The target is glutathione-dependent dehydroascorbate reductase from the Leptolyngbya group.

Target sequence: MSTLQLYFAKGSTFSQRTRVVLLEKNIDFTPIEIDLSEKPADFFQVSRYGKVPAIKHGDIEIYESAIINEYLEEVFPEPPLLSSDPGEKAIARIWIDYANTRFVPAFNKLLRGKDAQEQEQGRREFLEALLYVEQEGLGKSGGDAYWLGESLSLVDISFYPWFERLPLLAYFRKFELPAETPRLQQWWDRLRERPSIQAVANPTDFYIQRFTKILGEPITASVIQR

Starting nanobody, numbered sequentially rather than by an antibody scheme: EVQLVESGGGTVQPGGSLRLSCEVSGTDLSKHNAGWDRQAPGKQRELVATINRNGKTNYADSVKGRFAISRDKDKNTVYLEMNNLKPEDTAVYYCDVVRDAAEDNDVFESWGQGTQVTVSS

Predicted starting complex, target first:
């Protein structure tokens, strides 16, 4: 079999998606960590827009985490992370698209918004997204452990990296999961115990120290040791 | 390859002053926020000072009024002026540069190797 190469960065949410898929499927791969400040010229041949994650598998070069992860599901089908049923696959893809086009942008607007107006709009959008996925996503699972049922899927993997980063919202925006999303809380508590997710996790201080510098926020002593 | 080289550390008496320098190569400092951390023996690493691309600064309460972070974009260098030094300022001081990598939903960060500051009588 051809060696699979993964181009990634340790703090990248999108890279974490693919790193978890590779671990869950026990896929042998060569990790290539990309310097996000000085991306090598040859990296752009694998990833047209210079974004992580990207893979090279033989002569096949793929970028976009959602596309990479479905490729890995097809080439390395065990253990399955998607149903073989076309209807159930389509529903999973709708949730992954929601993550990419609605959930993630709302999170980023709240955290990264340039002023209070953008941050407040992000707060409203992210709260709406949390309530929606609580009620229409996890609320429709029938009490199963994971988004689509009793087994981990690409939907869980596509959402979880932003839950690992919720401490950023708590620290910088005074935003915590609302009391109305108990299923999301239970879901995340279960996911964070998986060895694959722990293997690619970063400590809370890793994120908070970096974002203190990025956001230009006042330095506080109370966060460093949590 | 981004490289940061710190200099200016040393031993001083209480009340003394030092100026740390951090020369950045391999990238343009104007694209980055910068900062200084320190780590005393047996202690956790702590953020001391930051300066953003627009020149806004922030300081830990323990050094406010005594330390000043600055940069020189023409020399691609970050500075930390430390005045009225106290024994509790004894630590290894690390320079870093940091930039948001929003397109990868990550952060770029690169560190220097550190320079020792010792405040003793």
């Amino acid at each position: 079999m051809s060696t699979l190469q993964l181009y990634f960065a340790k703090g990248s949410t999108f890279s974490q998606r693919t790193r978890v898929v590779l671990l869950e499927k026990n896929i042998d791969f060569t990790p290539i960590e990309i310097d996000l400040s000085e991306k090598p010229a040859d990296f752009f041949q694998v990833s047209r827009y210079g974004k992580v994650p990207a893979i090279k598998h033989g002569d096949i070069e793929i970028y976009e985490s959602a596309i990479i992860n479905e490729y890995l599901e097809e080439v390395f089908p065990e253990p399955p992370l998607l149903s073989s049923d076309p209807g159930e696959k389509a529903i999973a893809r709708i949730w992954i698209d929601y993550a990419n086009t609605r959930f993630v942008p709302a999170f980023n607007k709240l955290l990264r918004g340039k002023d209070a107006q953008e941050q407040e709009q992000g707060r409203r959008e992210f709260l709406e997204a949390l309530l929606y996925v609580e009620q229409e996503g996890l609320g429709k699972s029938g009490g199963d452990a994971y988004w689509l049922g009793e087994s981990l899927s690409l939907v869980d993997i596509s959402f979880y990296p932003w839950f690992e980063r919720l401490p950023l919202l708590a620290y910088f925006r005074k935003f915590e999961l609302p009391a109305e999303t108990p299923r999301l809380q239970q879901w995340w508590d279960r996911l964070r115990e998986r060895p694959s997710i722990q293997a690619v996790a970063n400590p809370t201080d890793f994120y908070i120290q970096r974002f203190t510098k990025i956001l230009g926020e006042p330095i506080t002593a109370s966060v460093i040791q949590r | 390859e981004v490289q940061l080289v710190e200099s200016g550390g040393g031993t001083v008496q209480p009340g003394g002053s030092l100026r740390l320098s951090c020369e950045v190569s391999g990238t343009d400092l104007s694209k980055h926020n910068a900062g200084w951390d320190r780590q005393a023996p047996g202690k956790q690493r702590e953020l001391v000072a930051t300066i953003n691309r627009n020149g806004k600064t922030n300081y830990a309460d323990s050094v406010k009024g005594r330390f000043a972070i600055s940069r020189d974009k023409d020399k691609n260098t970050v500075y930390l002026e430390m005045n009225n030094l106290k024994p509790e300022d004894t630590a290894v001081y690390y320079c870093d540069v940091v930039r948001d990598a929003a397109e990868d939903n990550d952060v770029f960060e690169s560190w220097g190797q550190g320079t020792q500051v010792t405040v003793s009588s």

All structures and binding outcomes here are predicted, not measured.

Trial 1 makes the replacements N33A in CDR1 and E103Y in CDR3. The result is a better predicted binder and becomes the current lead. Binder N33 hydrogen-bonds to the backbone of target K213 and I214, whereas the smaller alanine rests against K213. Position 103 only grazes the target in either form. The pose shifts, bringing the framework against target S37, V223 and I224. That repositioning may be the benefit, but neither replacement can be credited alone.

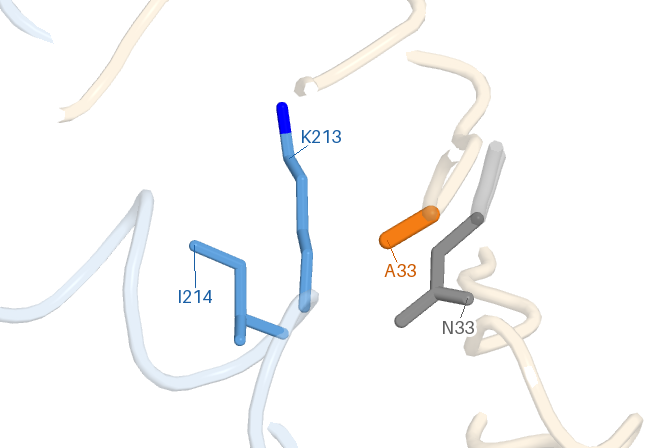
Binder N33A beside target K213 and I214, with the old side chain gray, the new one orange and target residues blue. Only one of the repeated predictions is pictured each time, with dashes for its possible hydrogen bonds; the text follows the consensus of the predictions, so the two can differ.

Trial 2 puts Y59K into CDR2. The variant is about level by the score, so the current lead stays. Both tyrosine and lysine merely brush target I219, which suggests that this position contributes little. A new salt bridge from binder E109 to target R226 brings no evident advantage.

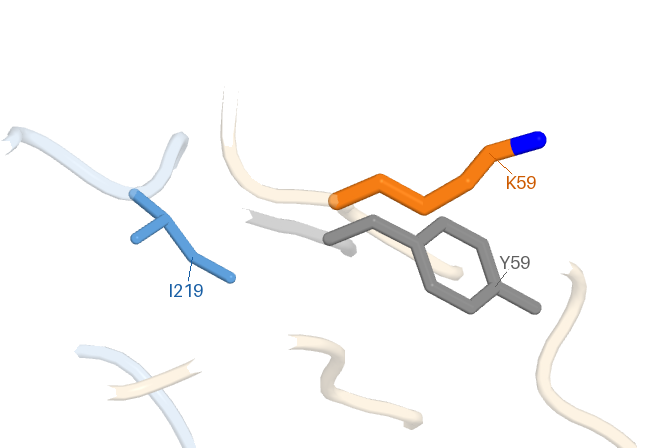
Binder Y59K near target I219.

Trial 3 combines D104E, E109R and S110R in CDR3. By the model it is far less likely to bind, and it is dropped. Binder E109 forms salt bridges with target R210 and K213, and arginine puts a positive charge beside both. E104 also loses the aspartate's salt bridge to target K51, while R110 gains one to target D35. Repulsion at 109 is a plausible cause, though it is not isolated.

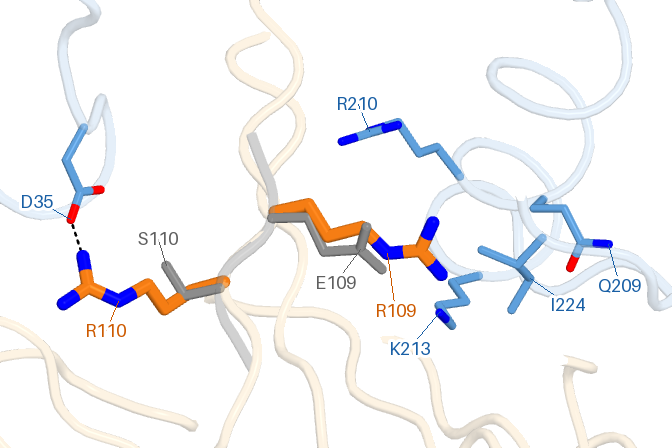
Binder E109R and S110R with target D35, R210 and K213.

Trial 4, T50D with D106W, gives a much poorer predicted binder and is not kept. Binder D106 hydrogen-bonds to target S12; tryptophan lies across A9, G11 and S12 of that loop without the bond. Position 50 loses its packing against target I219, and the salt bridge from binder D104 to target K51 disappears. Either a bulky ring at a polar site or a charge beside a nonpolar side chain could be responsible.

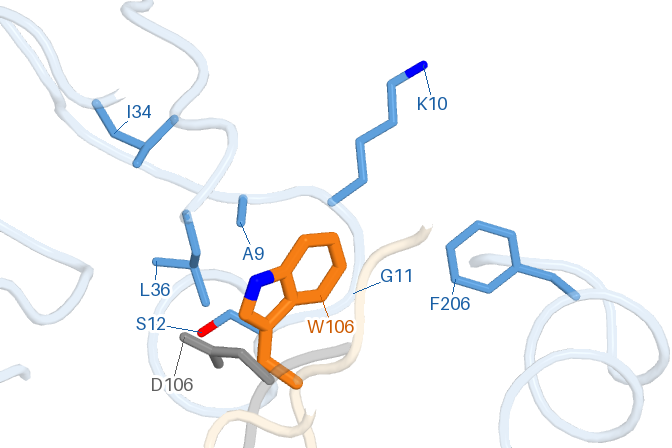
Binder D106W with target A9, G11 and S12.

Trial 5 exchanges basic residues through K56R and R99K. It is about as likely to bind, by the model, and the current lead is unchanged. Binder R56 reproduces the lysine's packing and hydrogen bond at the backbone of target G216, while position 99 loosens its contact with target L36. Both replacements preserve charge, which fits the neutral result.

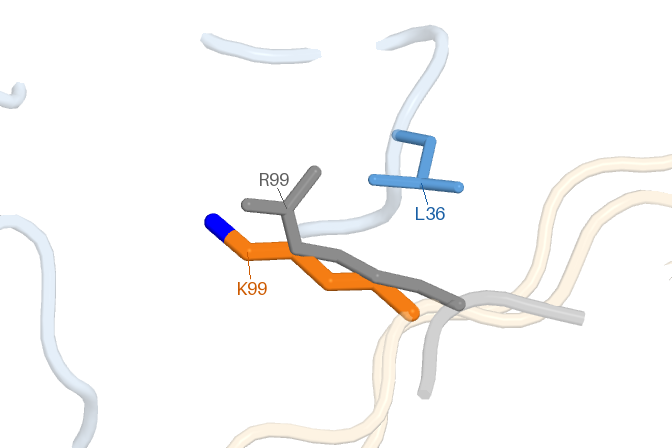
Binder R99K near target L36.

Trial 6 pairs R99S with E109R and is far inferior by the score, so neither is retained. Serine gives up the packing against target L36. Binder R109 again forfeits both salt bridges and sits near the like charge of target K213, and binder D104 loses target K51. Two large declines sharing E109R suggest that this basic patch disfavors arginine, although other replacements accompany it each time.

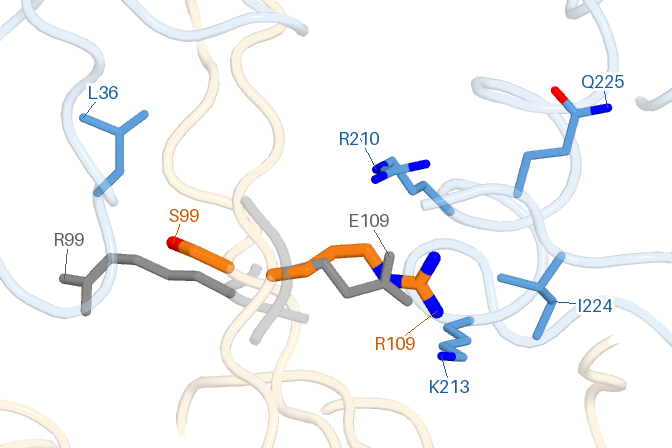
Binder E109R and R99S with target L36, R210 and K213.

Trial 7 makes the single replacement V107I. The design is more likely to bind, by the model, and takes over as the current lead. Valine contacts target R210 and F211; isoleucine, one carbon larger, also reaches G11 and Y207, probably filling this partly aromatic pocket more fully. Binder D104 gains a backbone hydrogen bond to target R112. Its salt bridge to target K51 is lost, as is the one from binder E109 to target K213, so neither appears essential.

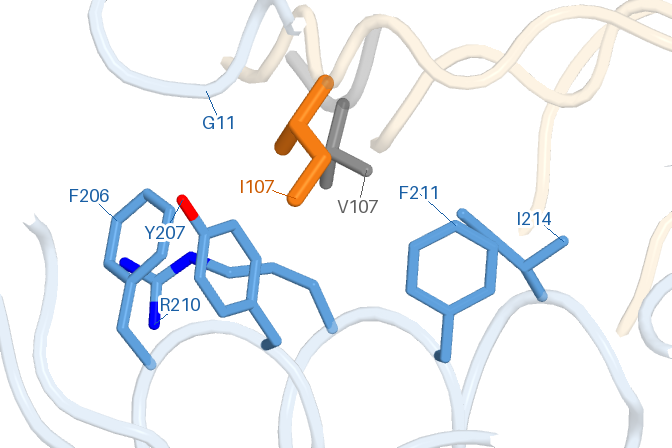
Binder V107I among target G11, Y207, R210 and F211.

Trial 8 introduces N58D and F108W. This is a far poorer predicted binder, and the current lead stands. Binder N58 hydrogen-bonds to the backbone of target G216 and E217. Aspartate, lacking the amide's donor group, bonds to the I219 backbone instead. Binder F108 nestles among target A9, I34, D35, L36 and V52, but tryptophan keeps only D35, perhaps because the larger ring fits poorly. Either loss could matter.

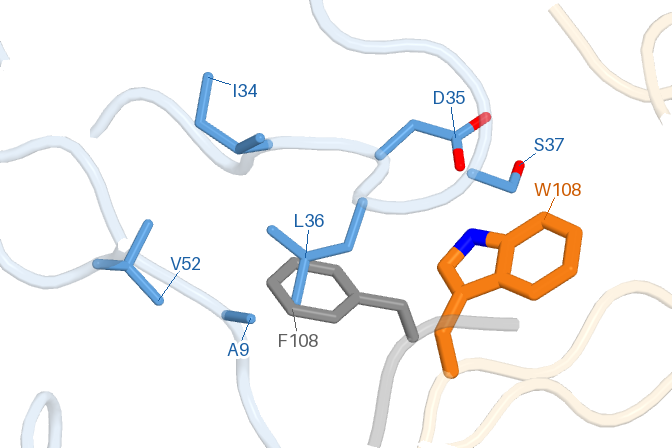
Binder F108W with target A9, I34, D35, L36 and V52.

Trial 9 brings together D104K, N105M and F108Y. It is superior by the score, and all three enter the current lead. Position 105 trades a hydrogen bond to target N108 for packing against target F107, L111, R165 and F211, a largely nonpolar site suited to flexible methionine. The bond from position 104 to target R112 uses the binder's backbone and survives the charge reversal. Binder Y108 retains only target L36 as a packing partner. Methionine therefore looks like the main contributor, but it is not tested alone.

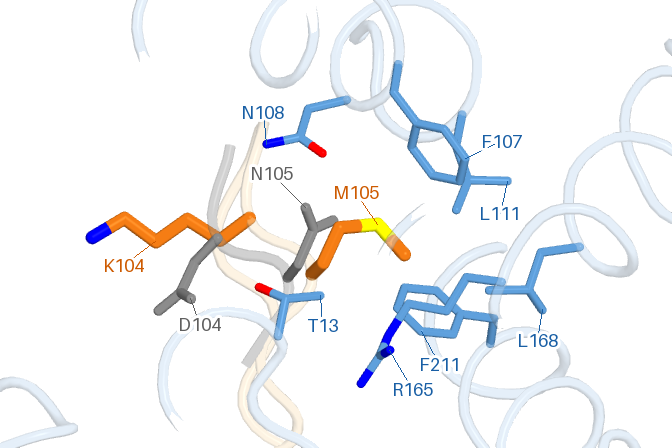
Binder N105M and D104K with target F107, N108, L111, R165 and F211.

Trial 10 applies R99E and A102L, yielding a better predicted binder that becomes the current lead. Binder A102 hardly reaches target R112, whereas leucine lies against target K114, presumably along its hydrocarbon stem. Position 99 stays at the fringe. Backbone-to-backbone hydrogen bonds now join binder Y103 to target R112 and binder I107 to target G11, while binder K104 loses its bond to R112. The pair may help CDR3 sit more snugly.

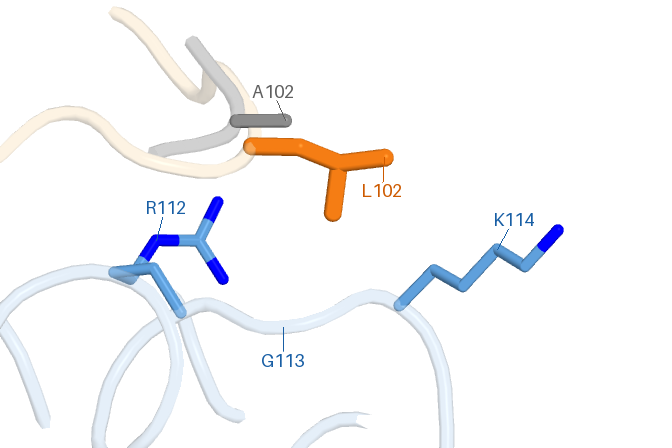
Binder A102L beside target R112, G113 and K114.

Trial 11 tests N58W with S110L. By the score it is greatly inferior, and it is set aside. Tryptophan still contacts target G216 and E217 but without the asparagine's hydrogen bonds. Leucine likewise touches target L36 and S37 without the serine's bond to S37, and binder V2 loses its backbone bonds to both. Added bulk seems a poor substitute for these polar links.

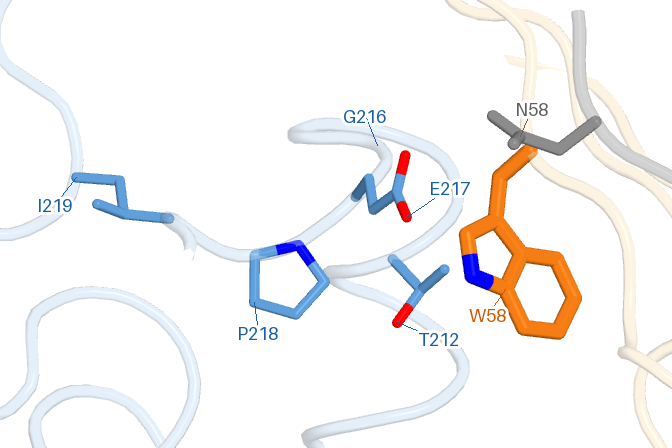
Binder N58W with target T212, G216, E217, P218 and I219.

Trial 12 couples N58D with the reversion I107V. The variant is much less likely to bind, by the model, and is discarded. Aspartate again loses the bonds to target G216 and E217. Valine touches target I214 but gives up F206, Y207 and the backbone bond to G11. Trial 7 supports a cost for the shorter side chain, and N58D may add to it.

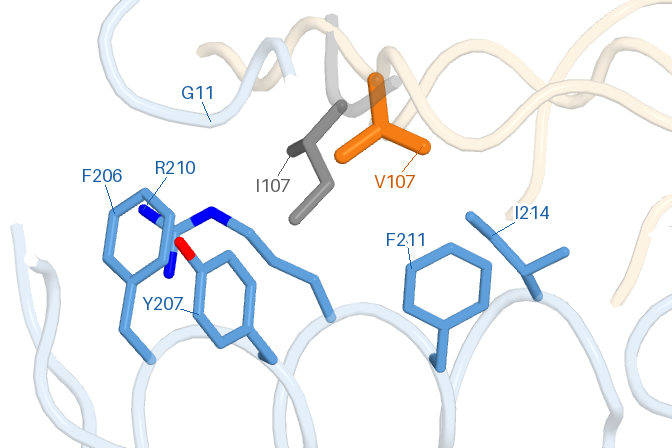
Binder I107V among target G11, F206, Y207, F211 and I214.

Trial 13 makes K56S, D100P and Y108W. The outcome is a much poorer predicted binder, leaving the current lead in place. Serine loses the lysine's hold on target G216, and proline touches target R112 but cannot form the aspartate's salt bridge. Neighboring binder A101 also loses its backbone bond to R112. Here tryptophan keeps target L36 and V52 and adds I34 and D35, so the lost polar contacts offer a readier explanation than packing at 108.

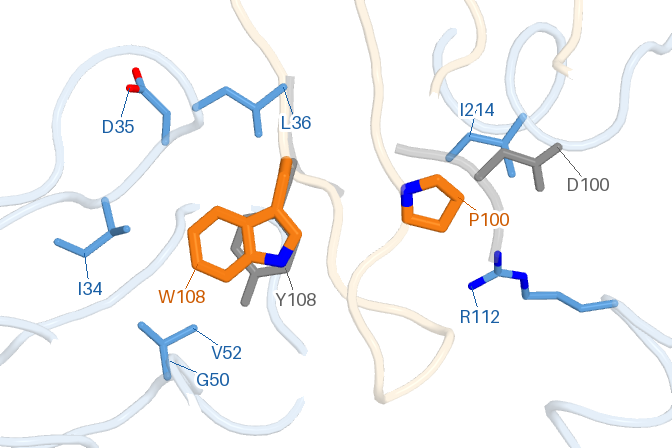
Binder Y108W and D100P with target I34, L36, V52, R112 and I214.

Trial 14 joins E99G to Y108L and is far inferior by the score; neither is carried forward. Leucine keeps target L36 but loses V52. Position 99 makes little contact either way, yet glycine may loosen CDR3: binder D100, A101 and L102 lose contacts with target I214, R112 and K114, respectively. Added flexibility and loss of the ring cannot be separated here.

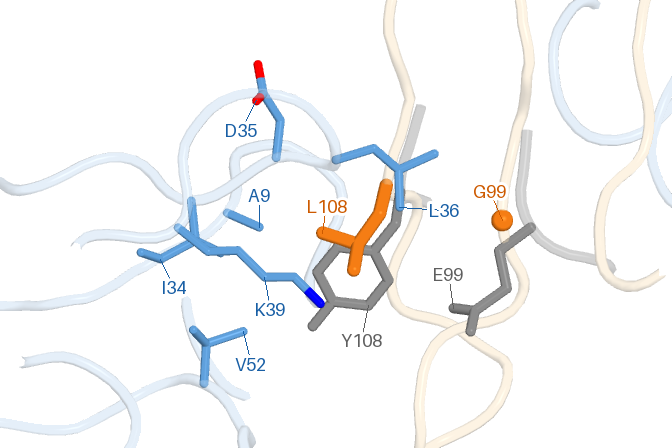
Binder Y108L and E99G with target I34, L36 and V52.

The best design overall is the one from trial 10, a far better predicted binder than the start, with a confidently modelled interface. It carries N33A, R99E, A102L, E103Y, D104K, N105M, V107I and F108Y.

Final sequence: EVQLVESGGGTVQPGGSLRLSCEVSGTDLSKHAAGWDRQAPGKQRELVATINRNGKTNYADSVKGRFAISRDKDKNTVYLEMNNLKPEDTAVYYCDVVEDALYKMDIYESWGQGTQVTVSS

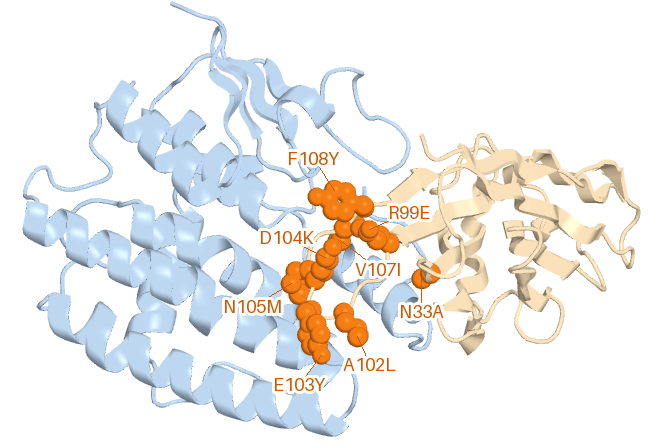
The final complex, with the target pale blue, the binder pale orange and side chains that differ from the start as orange spheres.

Against this target, the predictions favor a CDR3 with well-fitted nonpolar side chains. The clearest case is isoleucine at 107, against target F206, Y207 and F211. Methionine at 105 near target F107 and L111, leucine at 102 on target K114, tyrosine at 103 by target E118 and a small CDR1 residue at 33 are supported only in combination. At 108, phenylalanine or tyrosine suits target L36 and V52.

The favored designs also keep specific polar partners: acids at 100 and 109 for target R112 and R210, aspartate at 106 for target S12 and T13, serine at 110 for target S37, and asparagine at 58 with lysine or arginine at 56 for the backbone around target G216. Binder framework residues 44 to 47 extend the interface along target S222 to I224.

The predictions argue against arginine at 109, aspartate at 58, bulky substitutes for the hydrogen-bonding residues, tryptophan or leucine at 108, and glycine at 99 or proline at 100, though each appears only alongside other replacements.